The target is the uncharacterized protein MT3158 from Mycobacterium tuberculosis.

Target sequence, whose residues carry no prefix: MVRETRVRVARVYEDIDPDDGQRVLVDRIWPHGIRKDDQRVGIWCKDVAPSKELREWYHHQPERFDEFASRYQEELHDSAALAELRKLTGRSVVTPVTATRHVARSHAAVLAQLLNGR

Starting antibody Fv, with heavy (H:) and light (L:) chains each numbered sequentially: VH: QVQLQQSGPRLVRPSQTLSLTCAISGDSVSSKRATWSWIRQSPSRGLEWLGRTLYDGKWSDDYAVSVKSRITVNPDTSRNQFTLQLNSVTPEDTALYYCARAKIRGKGGGSGFDYWGQGTLVTVSS VL: QSALTQPASVSGSPGQSITISCTGTSSDIGYYDLVSWYQQHPDKAPKVLLYEVSKRPSGVSSRFSGSKSGNTASLTISGLQAEDQADYHCSSVAEDNKWVFGGGTKLTVL

The two are predicted to dock like this:
């Protein structure tokens, strides 16, 4: 039996999709205007977020995305937070969520690629 | 309807603590739908957000990096007010100080600062 | 050294339209769509005109409109009136979830 794991990605402000499974907020800083008990967050896994230096260097500049993804993956080497996310994917669909409106070129998208392929 | 009334001293000596109070009517300092901020205005820096407090099951605060080592914003639910304390003031802290409310929307937006106090001009001088 | 840059002054004649710009970094104004605009008459507290880029609170004239493209937000005042003469401030929620302000714009109605 082949198990298909789909790690989705969404913006935290979007309504919960039934197919989201476990939503996981992957930002280091709590999103503006989100109450602590908001169910759209699910689990807050702030320690998987990129370093402040890497985030500030990137600033969602499209031409930098490939280098950002490479450097972010290096930051995640031996990450206990990433290991927890991988563990969750073994049990259900996991949806990383982020506050940024640039979801497709965000660290959440990099995480989804990592969790789906590698 | 919502009113913010400020009080506090207008003259503070260097190295002392600036303390201001903002009394709230028409709303509650513990409302889960609002944040309560201090903002100051000077000719050289314009408007500058200093910090805020909010209640969302527990109290939390956040402060501007420029002042975070010296600032405290405290709620007082029994008097329905919140205070600013700014320690170790210098003449650079001379400004017109405002308290203000911003609403929190459930989808993560916000109202901007929709109600402001009347302002308190604080001079830091020997 | 305001985080957001506004022109120091703008002017217009009654009936005209004017636009005030507000520009910052991706972190300061580009991360969220949470730009607000405030009108401030002399010796008065600021009054919110727009929030969330383009939304008007109840009681604010539809002559005030807002937009944002990239890292620049704009306030447009159409049908300029004498009472529009005031200072105008922009603000944004930055990526670190803190508020930042522009330096302010003095609007003169000639």
């Amino acid at each position: 039996m082949v198990r298909e794991t789909r790690v989705r990605v969404a913006r935290v402000y979007e309504d919960i999709d039934p197919d989201d499974g476990q939503r996981v907020l992957v930002d280091r800083i709590w999103p503006h205007g989100i109450r602590k008990d908001d169910q759209r967050v699910g689990i807050w896994c702030k320690d998987v977020a990129p370093s402040k230096e890497l985030r500030e260097w990137y600033h969602h500049q499209p031409e930098r995305f490939d280098e950002f993804a490479s450097r972010y993956q290096e930051e995640l080497h031996d990450s206990a937070a990433l290991a927890e996310l991988r563990k969750l994917t073994g049990r259900s669909v996991v949806t990383p969520v982020t506050a940024t409106r640039h979801v497709a070129r965000s660290h959440a998208a990099v995480l989804a690629q990592l969790l789906n392929g590698r | 309807q919502v009113q913010l009334q400020q009080s506090g001293p207008r003259l503070v000596r260097p190295s002392q603590t600036l303390s201001l109070t903002c009394a709230i009517s028409g709303d509650s300092v513990s409302s889960k739908r609002a944040t309560w901020s201090w903002i100051r205005q000077s000719p050289s820096r314009g408007l500058e957000w200093l910090g805020r407090t909010l209640y969302d099951g527990k109290w939390s605060d956040d402060y501007a990096v420029s002042v975070k080592s010296r600032i405290t914003v405290n709620p007082d639910t029994s008097r329905n007010q919140f205070t600013l304390q700014l320690n170790s003031v210098t003449p650079e802290d001379t400004a017109l100080y405002y308290c203000a409310r911003a609403k929190i929307r459930g989808k993560g937006g916000g109202s901007g600062f929709d109600y402001w106090g009347q302002g308190t001009l604080v001079t830091v001088s020997s | 050294q305001s985080a957001l840059t506004q022109p120091a002054s703008v002017s217009g004649s009654p009936g005209q339209s004017i636009t005030i710009s507000c520009t910052g970094t991706s972190s300061d104004i580009g991360y969220y769509d949470l730009v607000s605009w405030y009108q401030q008459h002399p010796d008065k507290a600021p009054k919110v005109l727009l929030y969330e880029v383009s939304k008007r609170p109840s009681g604010v004239s539809s002559r005030f409109s807002g937009s944002k493209s990239g890292n620049t937000a704009s306030l447009t005042i159409s049908g300029l009136q004498a009472e529009d003469q005031a200072d105008y401030h922009c603000s944004s929620v930055a990526e670190d979830n803190k508020w930042v302000f522009g330096g302010g714009t003095k609007l003169t109605v000639l």

Nothing here was measured in an experiment; all structures and binding effects are computational predictions.

What does H:G109H do in CDR-H3, where the glycine only grazes target H32 and G33? The mutation is predicted to be severely damaging, so the starting antibody remains the parent sequence, the one on which the next mutation is made. The complex cannot be modelled reliably, perhaps because there is little room for a ring here.

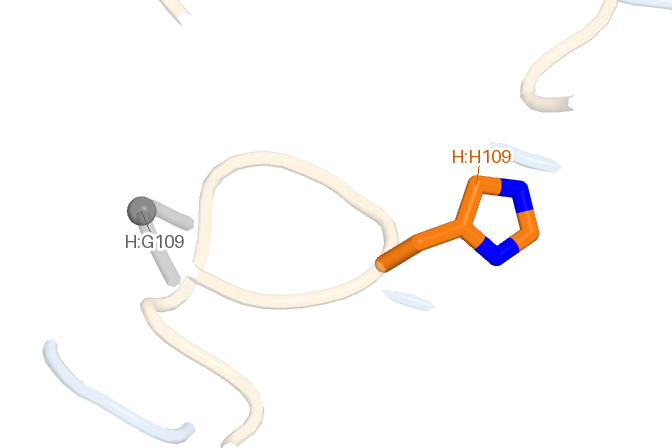
H:G109H, with the old binder overlaid on the new pose, the old side chain gray and the new orange; target residues, blue in other close-ups, are too distant to appear. Here and below, any dashes link polar atoms that lie close in one sampled model; the text follows the consensus of the predictions, so the two can differ.

How does H:R105W fare, replacing a CDR-H3 arginine that just brushes G33? The variant is a far poorer predicted binder and is dropped. With no trustworthy bound arrangement to inspect, we can only suspect that the rigid indole obstructs the loop's approach.

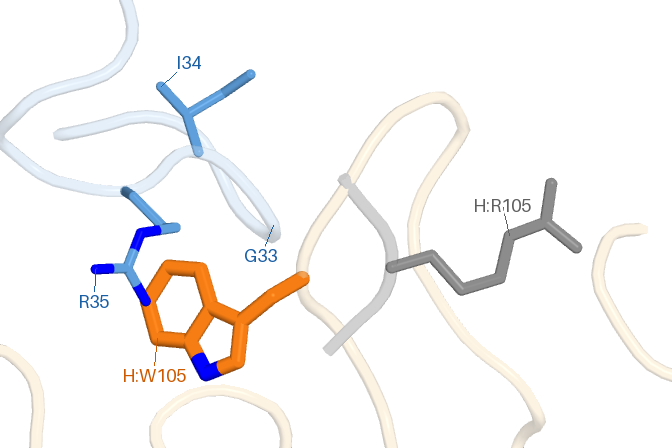
H:R105W beside target G33, I34 and R35.

What if H:R105G removes that side chain, which only brushes G33? This is predicted to strengthen binding and enters the parent sequence. The glycine backbone hydrogen-bonds to that of G33, L:Y31 gains a backbone bond to R101, and L:D33 settles against R101, although the bonds from H:K32 to R35 and L:S27 to H59 disappear. Glycine probably lets the main chain come closer than arginine or tryptophan allows.

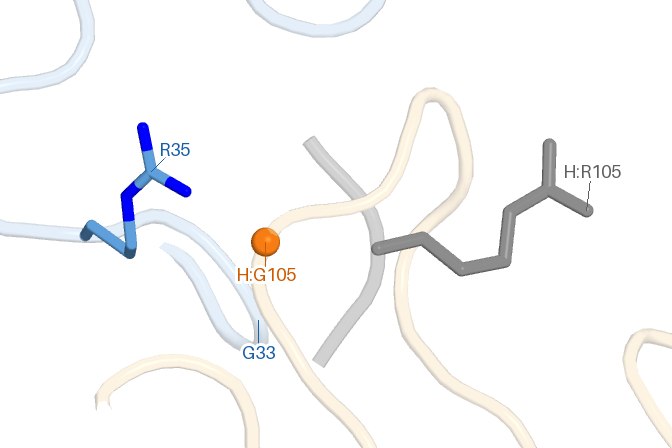
H:R105G near target G33 and R35, with the old binder overlaid on the new pose.

What happens when L:Y31R and L:Y32G are made together in CDR-L1? L:Y31 lies against A99 and T100 and bonds to the R101 backbone, while L:Y32 touches Y13, H32 and A99 and bonds to the H32 backbone. The pair is predicted to weaken binding greatly and is discarded. No dependable complex emerges. Losing two aromatic surfaces is a plausible cause, but this round cannot divide the blame.

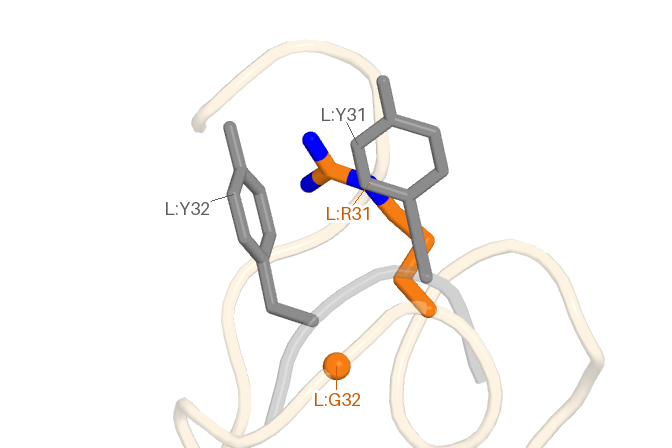
L:Y31R and L:Y32G, with the old binder overlaid on the new pose and no target residue near enough to draw.

What does H:G109S bring to a glycine in faint contact with Y13, H32 and G33? It gives a poorer predicted binder, so glycine stays. Serine meets Y13 and L:S26 bonds to H59, but L:Y31 loses its hold on A99 and R101. Taken with the histidine result, this suggests that even a small side chain here disturbs the fit.

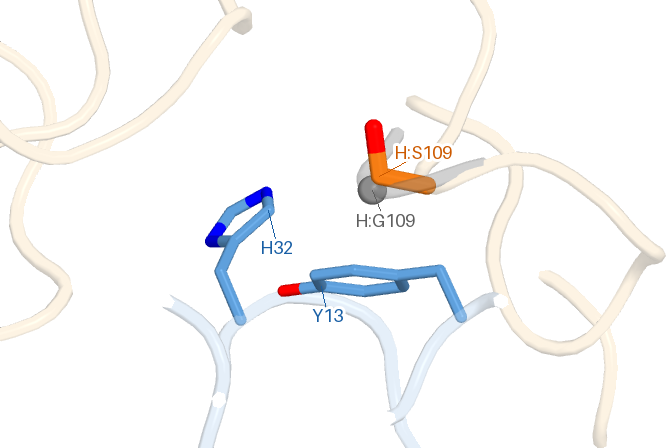
H:G109S with target Y13 and H32.

How do H:A102E and L:L34F act together? The CDR-H3 alanine has no consistent target contact, and the CDR-L1 leucine rests on H32. The combination is predicted to be advantageous, and both mutations are carried forward. Glutamate hydrogen-bonds to H32, as does the H:G109 backbone, while phenylalanine spans Y13 and H32. Histidine offers both polar nitrogens and a flat ring, so either mutation could be helping.

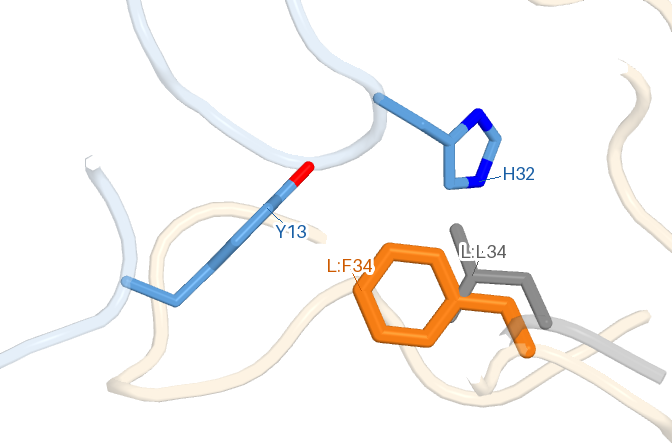
L:L34F with target Y13 and H32.

What follows from H:G108D, at a CDR-H3 glycine that skims Y13 and G33? Predicted binding weakens sharply, and the parent sequence stands. The aspartate finds no steady partner. H:D56 gains a salt bridge to R35, but backbone bonds from H:K107 to R40, H:G109 to H32 and L:G30 to target H102 are lost. The loop may need glycine's flexibility to take its bound shape.

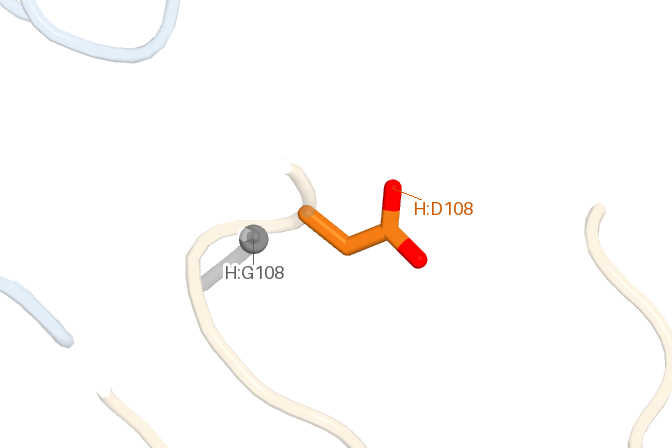
H:G108D, with no target residue close enough to show.

What is the effect of H:D56Q in CDR-H2, where aspartate leans on K36? The variant is a slightly better predicted binder and becomes the parent sequence. Glutamine touches both R35 and K36 and hydrogen-bonds to the K36 backbone. A neutral amide seems to suit this spot, even though both partners are positively charged.

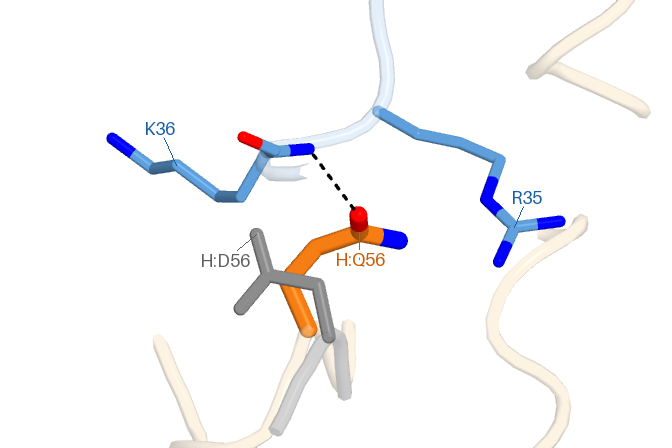
H:D56Q next to target R35 and K36.

How does H:Q56W compare, given glutamine's contacts with R35 and K36? It is predicted to be damaging and is not kept. Tryptophan retains only the packing against K36, and L:D33 stops packing against R101. The large ring may sit awkwardly along this target loop.

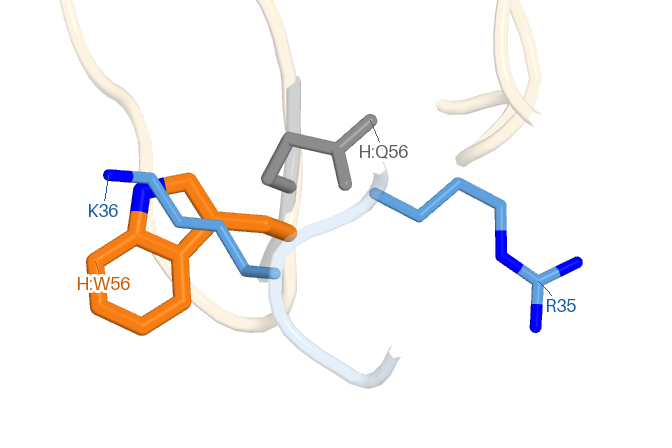
H:Q56W next to target R35 and K36.

What does L:S26Q change, at a CDR-L1 serine that scarcely reaches H59? It is predicted to be tolerated, with no real gain, so serine stays. Glutamine lies against H60 and hydrogen-bonds to target H102. These added contacts bring no evident benefit, possibly because they only repay the cost of ordering a flexible side chain.

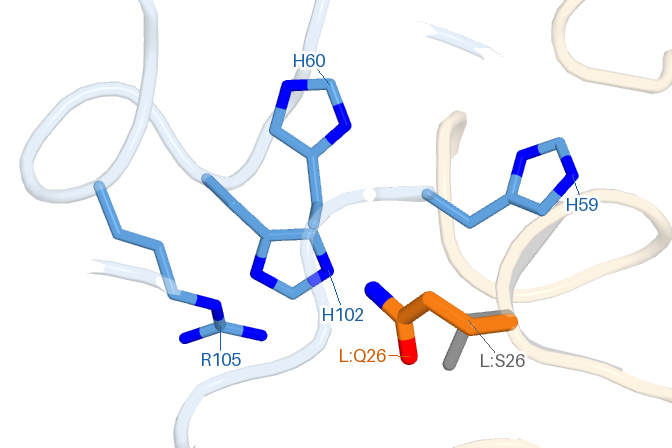
L:S26Q among target H59, H60, H102 and R105.

What if H:E102Y replaces the glutamate that hydrogen-bonds to H32? The result is a much poorer predicted binder, which is set aside. Tyrosine still bonds to H32 and also presses against it, and H:I104 gains contact with R35. However, H:G109 loses its bond to H32 and L:Y31 leaves A99, hinting that the extra bulk displaces neighbouring loops.

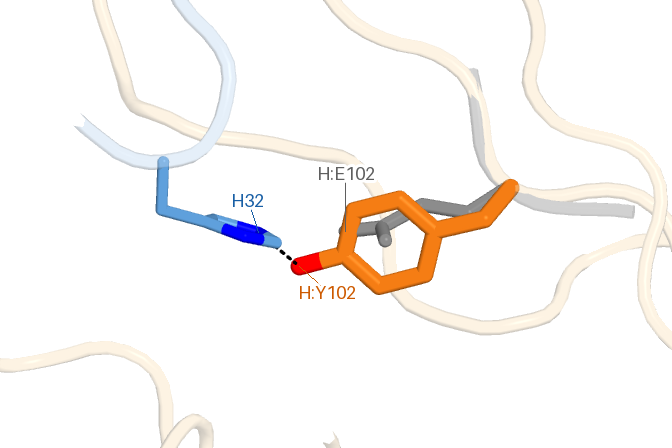
H:E102Y beside target H32.

How does H:Q56N behave, shortening the amide that touches R35 and bonds to the K36 backbone? Predicted binding is essentially unchanged, and glutamine is retained. Asparagine only rests on K36, while the H:K107 salt bridge to D15 and the packing of L:D33 on R101 vanish. Glutamine's additional contacts therefore appear dispensable.

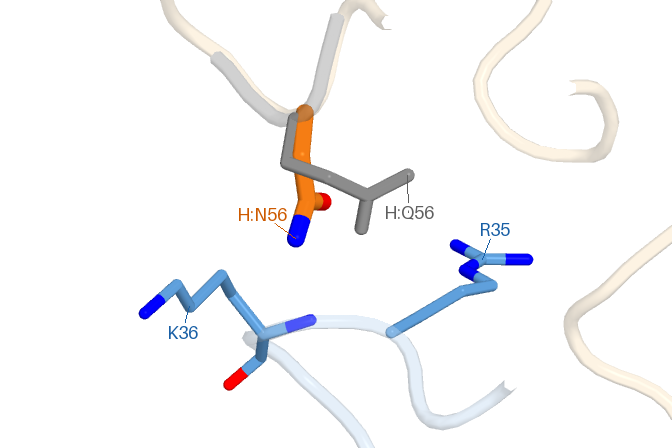
H:Q56N with target R35 and K36.

And what of H:Q56Y, at the same contact with R35 and K36? This mutation is predicted to weaken binding and is left out. Tyrosine lies on K36 and D37 without the backbone bond, while H:E102 gains packing against H32. Since asparagine also lacks that bond, aromatic bulk is the likelier problem.

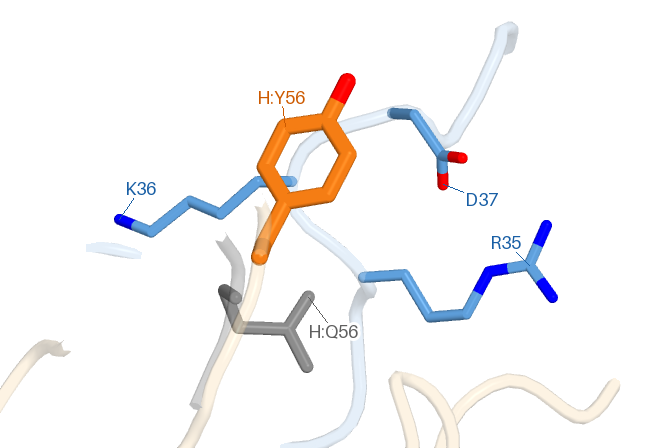
H:Q56Y with target R35, K36 and D37.

What does L:Y32T do to the tyrosine site that contacts Y13, H32 and A99 and bonds to the H32 backbone? It is predicted to be damaging, so tyrosine remains. Threonine makes only glancing contact with R11, A99 and R101. Other contacts shift both ways, with L:S26 engaging H59 and H60 and H:G109 releasing H32. Threonine is probably too short to fill the ring's place.

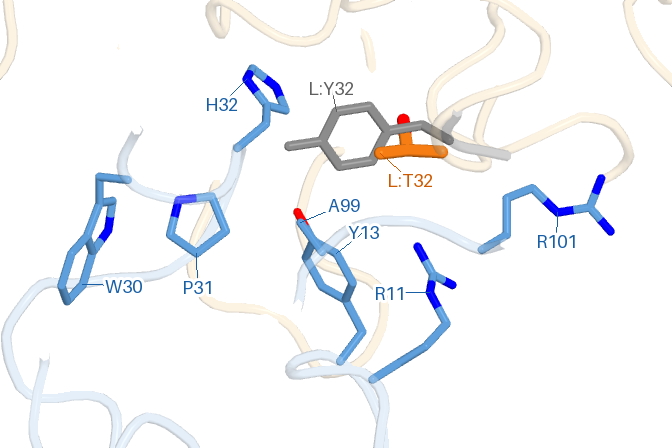
L:Y32T amid target Y13, H32, A99 and their neighbours.

How does L:Y32M fare in place of that same ring against Y13, H32 and A99? This variant is a far poorer predicted binder and is also dropped. Methionine keeps only A99. L:Y31 trades A99 and T100 for R55, and L:E95 comes near the like-charged E56. Both replacements suggest that the site favors tyrosine's flat shape and hydrogen bonding.

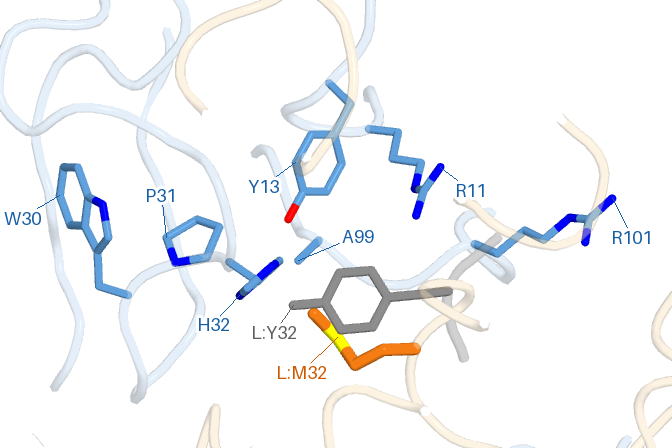
L:Y32M amid target Y13, H32, A99 and their neighbours.

What comes of H:K32Q in CDR-H1, where lysine lightly touches R35? The change is predicted to be tolerated but offers no advantage, leaving the parent sequence as it is. Glutamine touches R35 just as lightly, so the charge at this peripheral position probably matters little.

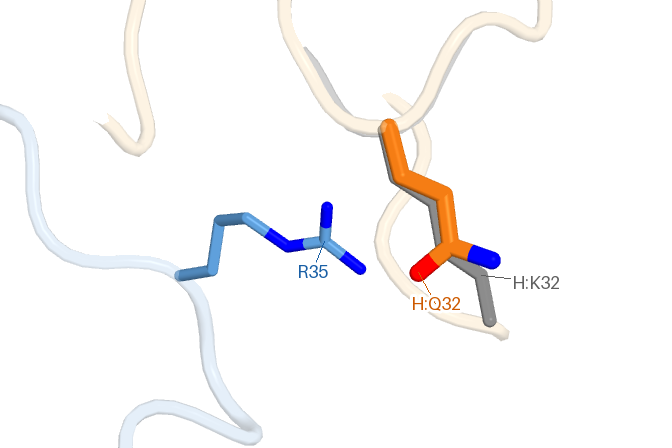
H:K32Q near target R35.

What happens when H:E102Q neutralizes the glutamate bonded to H32? Predicted binding stays about level, and glutamate is kept. Glutamine preserves the hydrogen bond, although H:G109 and L:N97 lose theirs to H32 and L:E95 moves off R55. Alongside the tyrosine result, this suggests that size and polarity matter more here than charge.

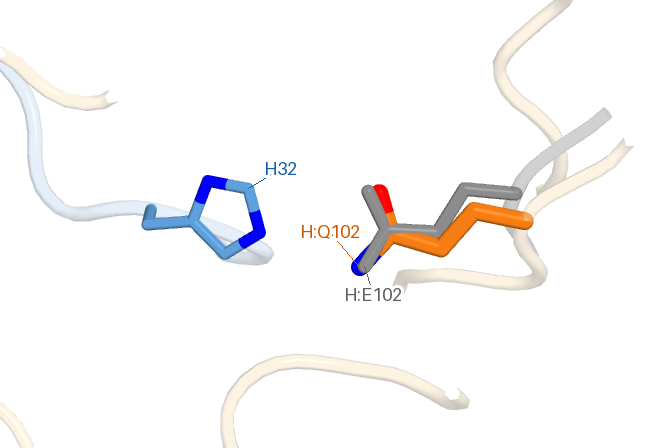
H:E102Q beside target H32.

How does H:R33Y play out, replacing a CDR-H1 arginine that lies against R35 despite their shared charge? It is predicted to weaken binding, so arginine stays. Tyrosine still contacts R35, but H:G109, L:G30 and L:Y31 lose contacts with target H32, H102 and A99, respectively. A shift in how the antibody sits may outweigh any relief from repulsion.

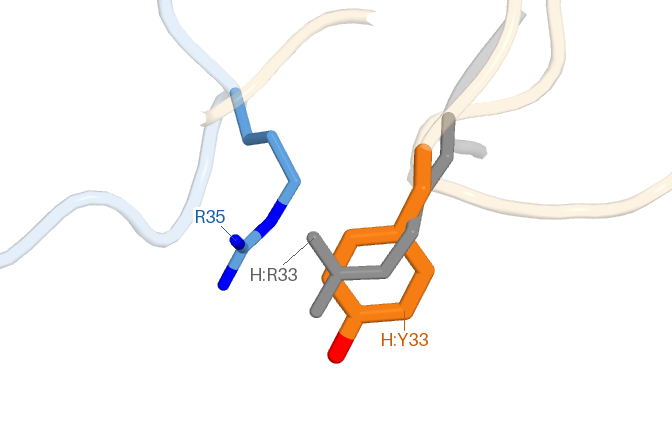
H:R33Y beside target R35.

What does H:G108F do where glycine skims Y13 and G33? It yields a poorer predicted binder and is not adopted. Phenylalanine rests on Y13, but the H:G109 and L:G30 backbone bonds are lost, as they are with aspartate, and L:Y31 leaves A99. Two such different side chains causing similar losses point to a need for glycine itself.

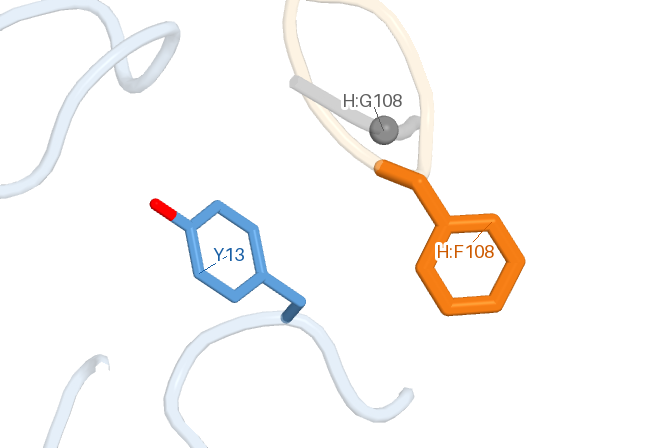
H:G108F beside target Y13.

The best design overall carries H:D56Q, H:A102E, H:R105G and L:L34F. It is a far better predicted binder than the starting antibody, and its interface is modelled with confidence.

Its sequence is: VH: QVQLQQSGPRLVRPSQTLSLTCAISGDSVSSKRATWSWIRQSPSRGLEWLGRTLYQGKWSDDYAVSVKSRITVNPDTSRNQFTLQLNSVTPEDTALYYCAREKIGGKGGGSGFDYWGQGTLVTVSS VL: QSALTQPASVSGSPGQSITISCTGTSSDIGYYDFVSWYQQHPDKAPKVLLYEVSKRPSGVSSRFSGSKSGNTASLTISGLQAEDQADYHCSSVAEDNKWVFGGGTKLTVL

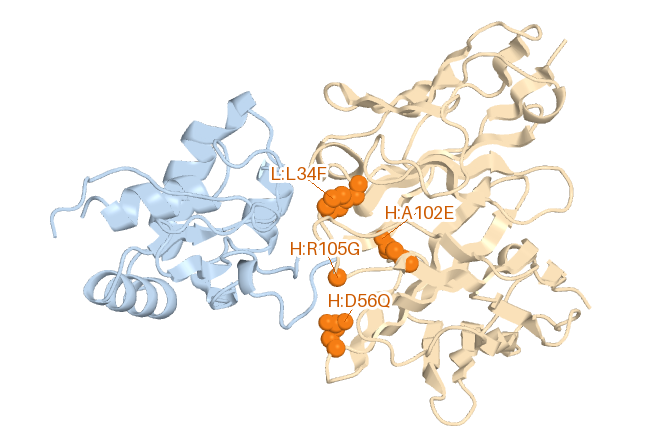
The whole final complex, with the target pale blue, the binder pale orange and side chains that differ from the start as orange spheres.

The predictions favor a binder that surrounds target H32 and Y13. Aromatic rings at L:Y32 and L:F34 contact both, L:V93 and L:W99 add packing against H32, and L:N97 and a glutamate or glutamine at H:102 offer it hydrogen bonds. Nearby, L:Y31 covers A99 and T100, and the acidic L:D33 pairs with R101.

In CDR-H3, they favor glycine at H:105, H:108 and H:109, probably so that the loop's backbone can bond to G33, H32 and R40 while H:K107 reaches D15. Along R35 and K36, they favor a modest amide at H:56 and arginine over tyrosine at H:33. Glutamine makes little predicted difference at L:26 or H:32. The mutations to avoid are those that remove the L:Y32 ring, add side chains to those three glycines, or put bulky aromatics at H:56 or H:102, even when the new residue makes a contact of its own.